The surface this nanobody covers on S-ribosylhomocysteine lyase, from the Terrabacteria group, is built from the end of one helix, the loop that follows it, an adjacent strand and the face of a second helix. Nothing here comes from a binding measurement: every structure and every effect is predicted.

Target sequence: MKKEVTVESFELDHTIVKAPYIRLISEEVGPKGDIITNFDIRLIQPNENAMDTAGLHTIEHLLAKLIRQRIDGLIDCSPFGCRTGFHMIMWGKQDSEKIAQVIKSSLEEIAEGITWEDVPGTTIESCGNYKDHSLHSAKEWAKLILSQGISTDAFERKPI

Starting nanobody: QVQLVESGGGLVQPGGSLRLSCVASGFTISGQAFNWFRQAPGKEREFVAGVGKRPDFTYYADSVKGRFTVSRDDAKNTVYLQMNSLKPEDTGVYYCKREISYTEEELWGQGTQVTVSS

Folding the sequences together gives this model.
């Protein structure tokens, strides 16, 4: 008898969340005891808006650098296909407040401290769509998200 | 040998201060992130403070915000926890931890005892 395949993202009711937030999705325990922690970094209110592709792409590249400059254990931070946030995957057990501080600090640097020269991976060799970038859009999204406040809870706003 | 060694604990009156040190040996702390945890008798180990790979990225448990300051000195291969306005509920064994990464398991020190009592 085969179990029906389930996907956690499809079990979330996107109509009751209140972005921006950090949500712990799961802690996966491997056969040798290693822990992988998954986070939903939801920056845009689902079904109300979405980041433009160029802004999102630039934020993706910047977060790849800025998160790694702040903490160890990042496996990946990849955008959702719906362009409302990022899937963040970490080695080890992780605290949601720490992750929220990492994201907030990274967005603050994007908003006020990044120039185009700081954006990694913008060449035809280093990027699969190197022309699809906008630092201006990335900064405007960062400012908007920060003005709304990043919550450590997906359902009841607890902004940091 | 790769290890973390905490020191600076002791007996202090409420309202007092202590500075803990966590000295790394066998590796350099540059490029790695660290946490402080504590454990009171009969309780689970709880997070206290963290300092990221950048010295300016720090974060704290709510119970210690405004009273404790975590810092690092990469040249001395040492992480610090400055504890001010100590309360009896701060009593416990304080542990330094190196965060897990792709290539390194987490690493714990042996701990240093802090006792806050009148």

Numbering runs sequentially along each chain, rather than by an antibody scheme. At the outset, the binder's CDR1 and CDR2 meet target residues R68 to D72, CDR2 also lies against the helix carrying K98 to E109, and CDR3 reaches W91. Each mutant is compared with the template, meaning the best design so far.

## Mutant 1: S101T/Y102L

Once S101T/Y102L is introduced, the nanobody is predicted to become a tighter binder. In CDR3, T101 rests against target D72 as the serine did, while L102 keeps the tyrosine's contact with target W91 and adds G73. Elsewhere, binder K53 stops packing against R68 and binder K65 loses its salt bridge to E97. Leucine may fit better between the loop and the tryptophan, but neither replacement can be credited alone. Both enter the template.

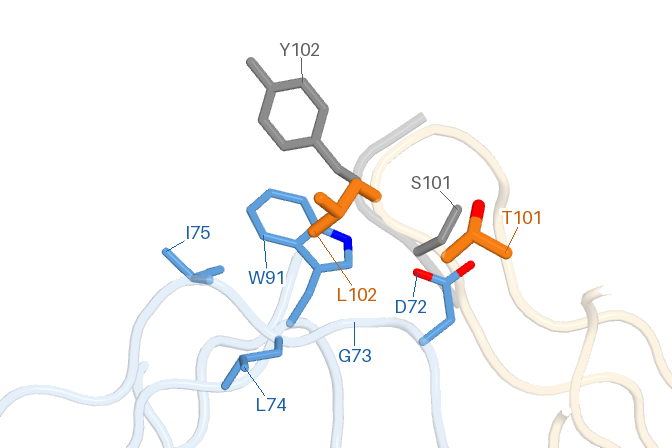
S101T/Y102L beside target D72, G73 and W91, with old side chains in gray, new ones in orange and target residues in blue. Throughout, dashed lines are the polar contacts of just the one model drawn; the text counts only contacts that most of the models share.

## Mutant 2: Q32Y

According to the prediction, the Q32Y variant binds better than the template. Neither glutamine nor tyrosine makes a lasting contact with the target from this CDR1 position, so the interface does not explain the gain. Y32 is carried forward.

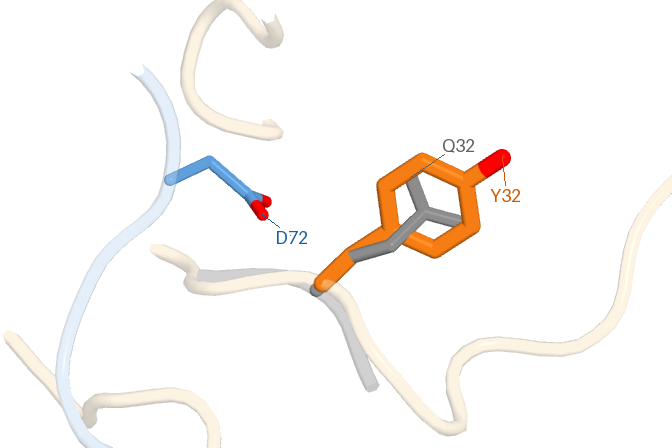
Q32Y with target D72.

## Mutant 3: Y59R

For Y59R, the computed verdict is much weaker binding. The CDR2 tyrosine lies against target K98 and Q101, whereas the arginine mutant cannot be placed reliably. Trading a flat ring for a positive charge beside a lysine probably costs packing and adds repulsion. Y59 stays.

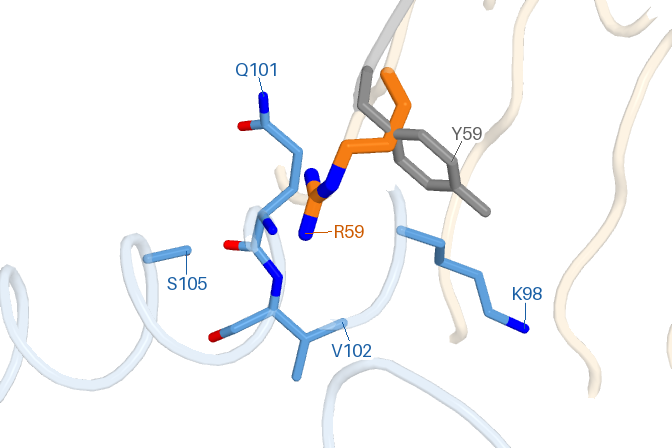
Y59R laid onto the template's pose, near target K98, Q101, V102 and S105.

## Mutant 4: F57L

With F57L, predicted binding improves greatly. The CDR2 phenylalanine spans target R70, Q101, V102 and S105; leucine leaves that second helix and settles against Q69 and R70. Binder K53 gives up its packing on R70 and I71 and its backbone hydrogen bond with R70. In exchange, binder A33 gains contact with I71 and a backbone hydrogen bond to D72, and framework F37 reaches target D95.

The smaller side chain seems to let the nanobody seat itself more favorably, although it touches less of the target itself. L57 joins the template.

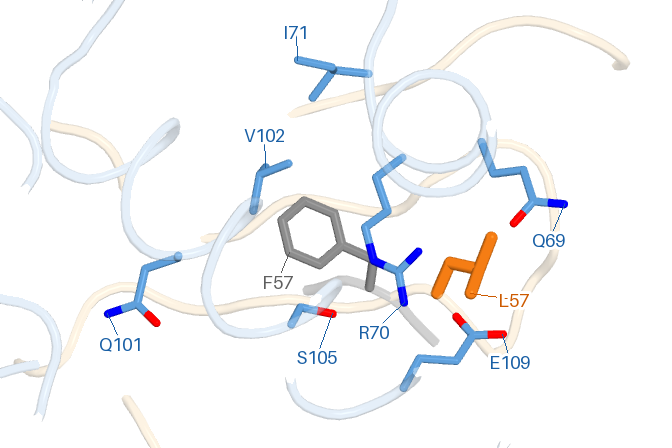
F57L among target Q69, R70, Q101, V102 and S105.

## Mutant 5: T101S/L102M

Introducing T101S/L102M makes the nanobody neither a tighter nor a weaker binder in the model. Serine only grazes target D72, G73 and W91, and methionine retains W91 without G73. Framework F47 picks up a backbone hydrogen bond to target D95. This part of CDR3 appears forgiving, and the template is unchanged.

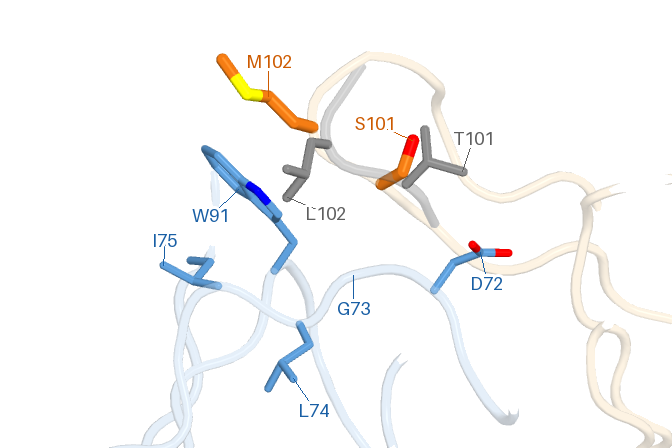
T101S/L102M beside target D72, G73 and W91.

## Mutant 6: G52L

The G52L variant is predicted to bind far worse than the template. This CDR2 glycine skims target Q69 and R70, while leucine presses against I71 and K98 and the pose moves. Binder K53 regains its earlier contacts with R70 and I71, but A33 loses I71 and D72, and F37 loses D95. The added bulk apparently undoes the seating that came with L57. G52 is retained.

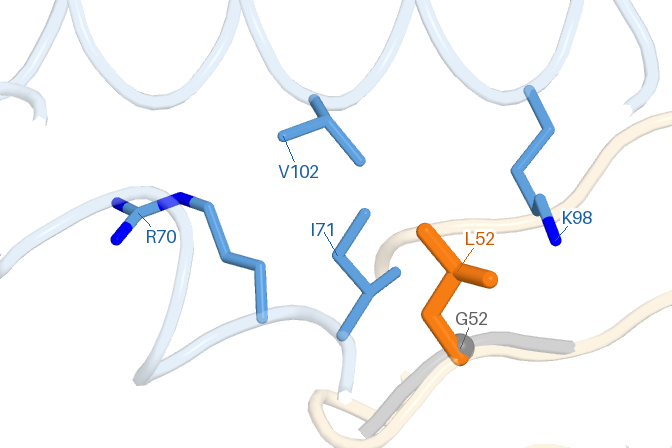
G52L near target R70, I71 and K98, with the old binder laid onto the new pose.

## Mutant 7: A33Q

The modelled verdict on A33Q is a large loss of binding. Glutamine still touches target I71, but the hydrogen bond from this CDR1 residue's backbone to D72 gives way to one from its side chain to the D72 backbone. Farther off, binder F47 loses D95, and Y59 and Y60 lose Q101. The longer side chain probably holds the nanobody off the second helix. Alanine stays.

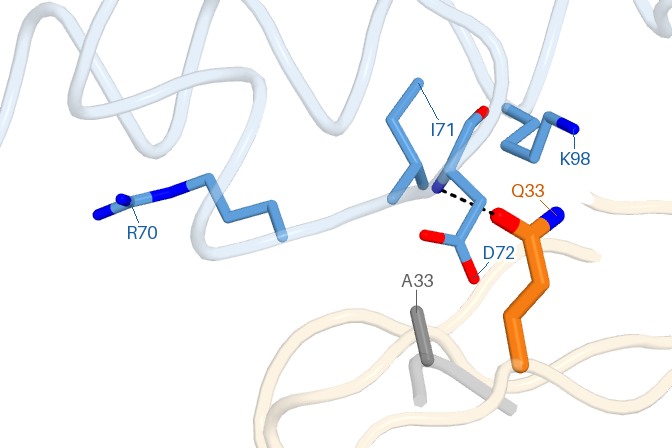
A33Q beside target I71 and D72.

## Mutant 8: Y32N/L102F

With Y32N/L102F, predicted binding is essentially unchanged. N32, like the tyrosine, only brushes target D72. F102 keeps G73 and W91 and extends to L74 and I75, yet the broader hydrophobic contact brings no net benefit. The replacements could be individually neutral or could offset each other; neither is kept.

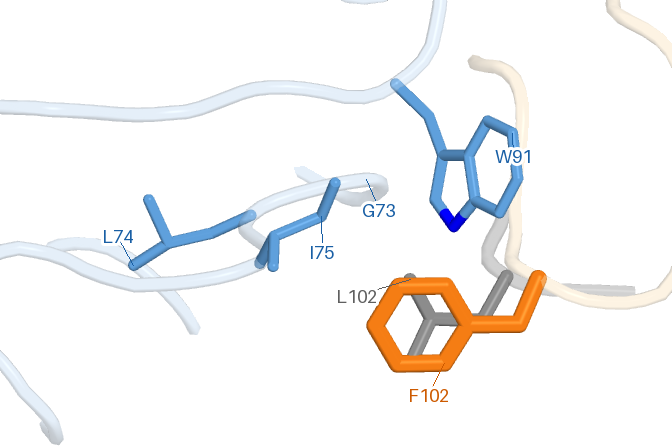
The L102F replacement against target G73, L74, I75 and W91.

## Mutant 9: G52V

Once G52V is introduced, the nanobody is expected to be a much weaker binder. Valine meets target R70, I71 and K98 where glycine made only glancing contact. The pose moves as it did with leucine, restoring the older K53 contacts at the expense of those from A33 and F37. Even a compact branched side chain seems too large, so glycine remains.

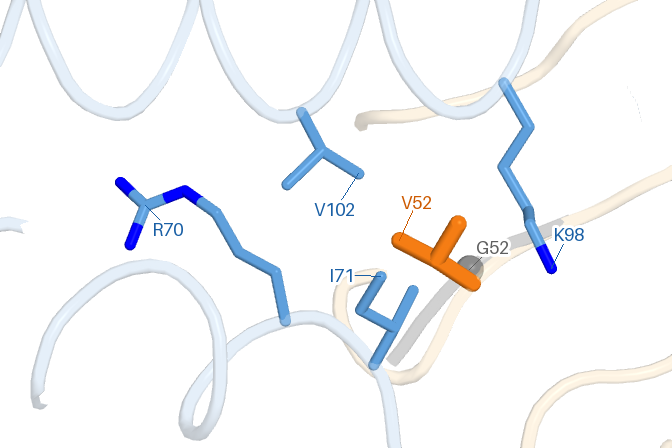
G52V near target R70, I71 and K98, with the old binder laid onto the new pose.

## Mutant 10: A33G

According to the prediction, A33G binds far worse than the template. Alanine provides contact with target I71 and a backbone hydrogen bond to D72; with glycine, no dependable pose emerges. Removing the methyl group may both leave a gap and loosen the backbone. Taken with A33Q, this suggests a close size requirement, and A33 is kept.

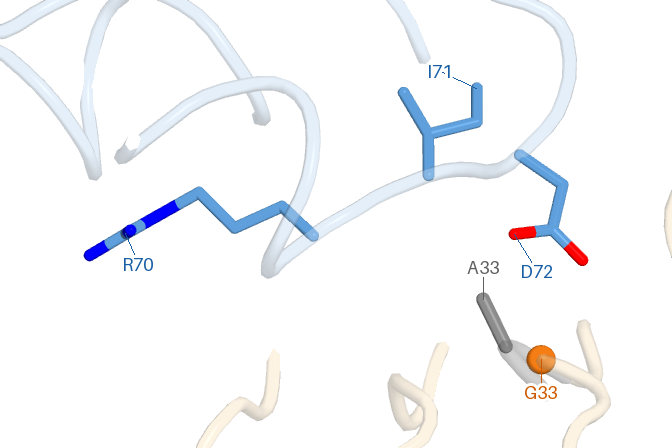
A33G beside target R70, I71 and D72.

## Mutant 11: K53R/L57F

For K53R/L57F, the computed verdict is weaker binding. R53 preserves the lysine's salt bridge to target D72 and its hydrogen bond to the R68 backbone, but its own backbone now pairs with R70 instead of Q69. F57 returns to Q101, V102 and S105, and the pose shifts. Binder R54 gains a hydrogen bond to Q69 while approaching the like-charged R70, and the A33 and F37 contacts disappear.

This largely reverses the changes seen with F57L, which points to the phenylalanine, though the arginine's own effect is not isolated. Neither is adopted.

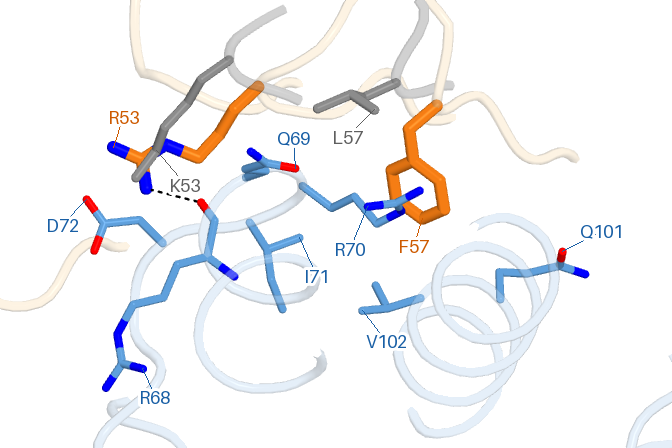
K53R/L57F along target R68 to D72, with Q101 and V102.

## Mutant 12: R54K

With R54K, predicted binding holds steady. In the template this CDR2 arginine only grazes target Q69 and E109, and lysine grazes Q69 alone. The charge is conserved and there seems little contact to lose. R54 stays.

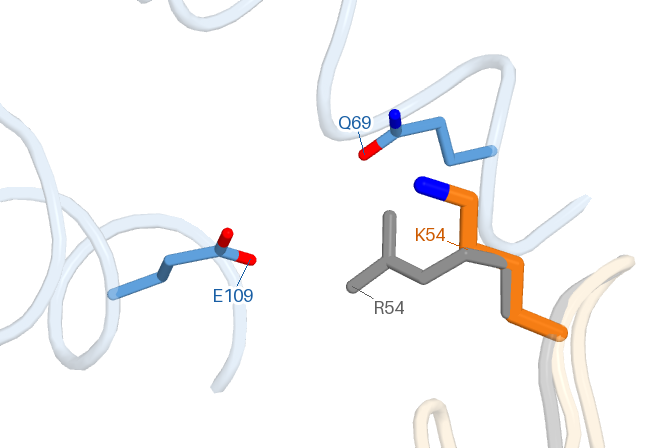
R54K with target Q69 and E109.

## Mutant 13: L102K

Introducing L102K leaves the nanobody neither tighter nor weaker in the prediction. Leucine's packing against target G73 and W91 dwindles to a light touch on W91. That a charged residue is tolerated suggests this position is partly exposed and contributes little. The template keeps leucine.

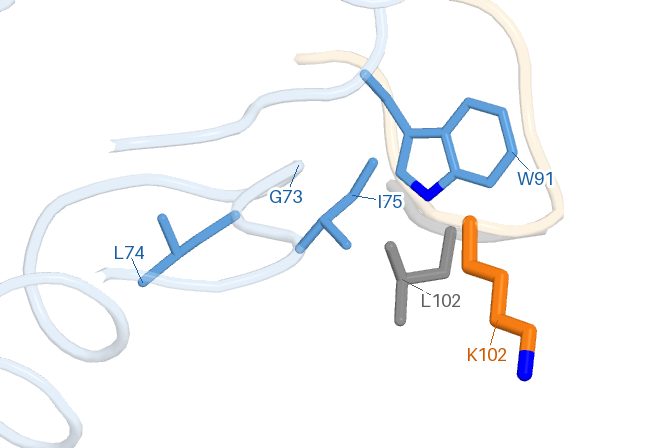
L102K near target G73 and W91.

## Mutant 14: G52D/E99I

The G52D/E99I variant is predicted to bind far worse than the template, and its placement is uncertain. In CDR3, E99 touches target I71, hydrogen-bonds to the D72 backbone and forms a salt bridge with K98; isoleucine cannot supply those polar interactions. Aspartate, meanwhile, adds bulk and charge where leucine and valine already fare badly. Either replacement could account for the loss, and both are dropped.

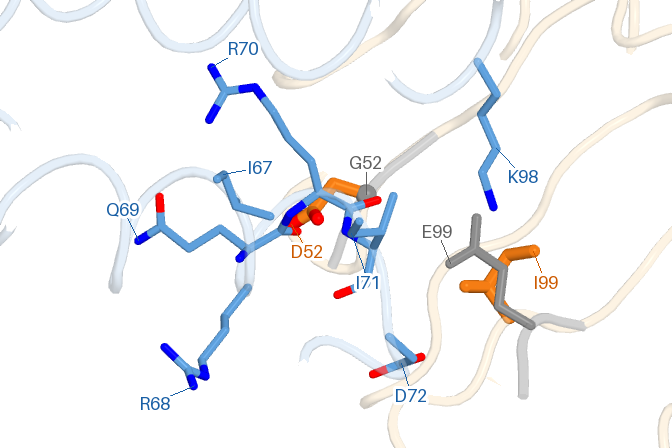
G52D/E99I laid onto the template's pose, near target R70, I71, D72 and K98.

## Mutant 15: G31P

The modelled verdict on G31P is no real change in binding. Glycine and proline alike make only marginal contact with target D72, and this edge of CDR1 apparently accepts a stiffer backbone. G31 stays.

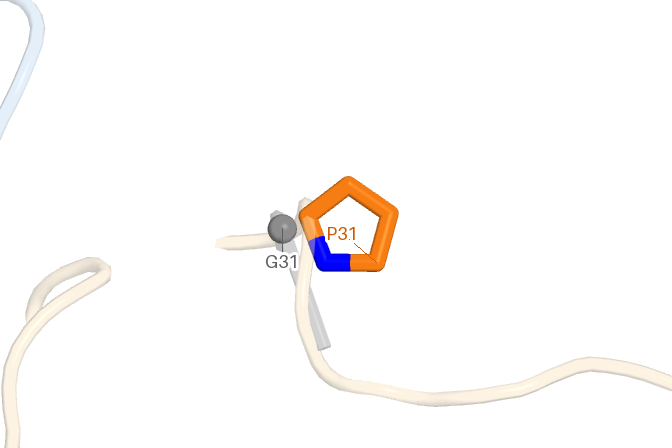
G31P, with no target residue close enough to be drawn.

## Mutant 16: G52Q

With G52Q, predicted binding deteriorates sharply. Glycine sits just off target Q69 and R70, and the glutamine mutant yields no trustworthy pose. Since a neutral polar side chain fares badly as well as hydrophobic ones, lack of room is the likeliest explanation. Glycine is retained.

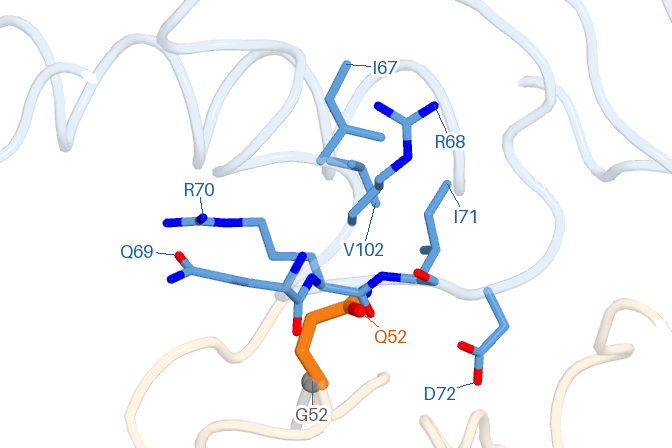
G52Q laid onto the template's pose, near target Q69, R70 and I71.

## Mutant 17: T58V

Once T58V is introduced, the nanobody is expected to bind about as well as before. Both residues lie at the fringe of target S105, so exchanging a hydroxyl for a methyl at this CDR2 position alters little. The template keeps threonine.

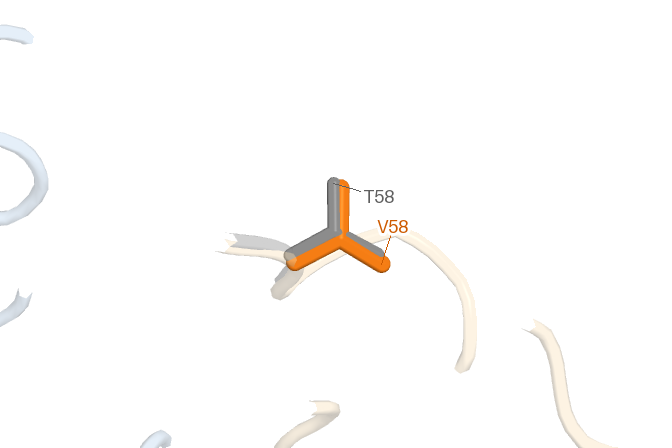
T58V, with no target residue close enough to be drawn.

## What the target wants

The best design carries Q32Y/F57L/S101T/Y102L. It is predicted to bind far better than the starting nanobody, and its interface is modelled with confidence.

Final nanobody: QVQLVESGGGLVQPGGSLRLSCVASGFTISGYAFNWFRQAPGKEREFVAGVGKRPDLTYYADSVKGRFTVSRDDAKNTVYLQMNSLKPEDTGVYYCKREITLTEEELWGQGTQVTVSS

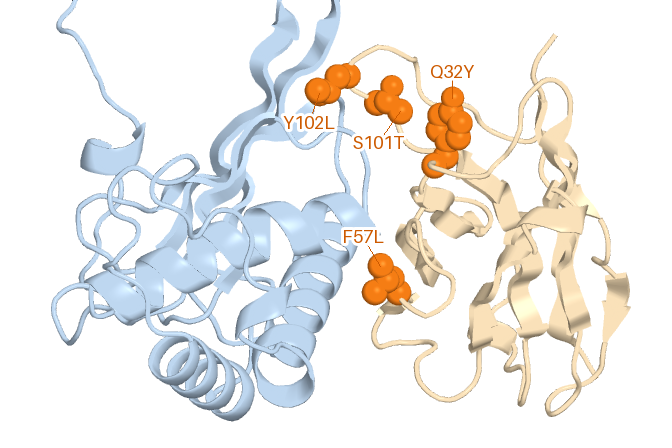
The final complex, with the target in pale blue, the binder in pale orange and side chains that differ from the start as orange spheres.

The predictions favor a close fit around target R68 to D72. On the binder, that means glycine at 52, alanine at 33 against I71 and D72, and leucine rather than phenylalanine at 57. They also favor tyrosine at 59, which in the final model hydrogen-bonds to the R70 backbone and lies against Q101 and V102.

Binder K53 and E99 complement the charges of target D72 and K98, although neither is tested alone. The framework extends the interface, with F37 and F47 against target D95 and Y60, D62 and K65 hydrogen-bonding to Q101, while I100 and L102 of CDR3 cover W91. Binder positions 31, 54, 58 and 102 accept the alternatives tried, and tyrosine is favored over glutamine at 32 for reasons the contacts do not reveal.

The predictions argue against adding a side chain at 52, enlarging or removing the one at 33, placing arginine at 59 near target K98, and accepting extra local contact at the price of the nanobody's overall seating.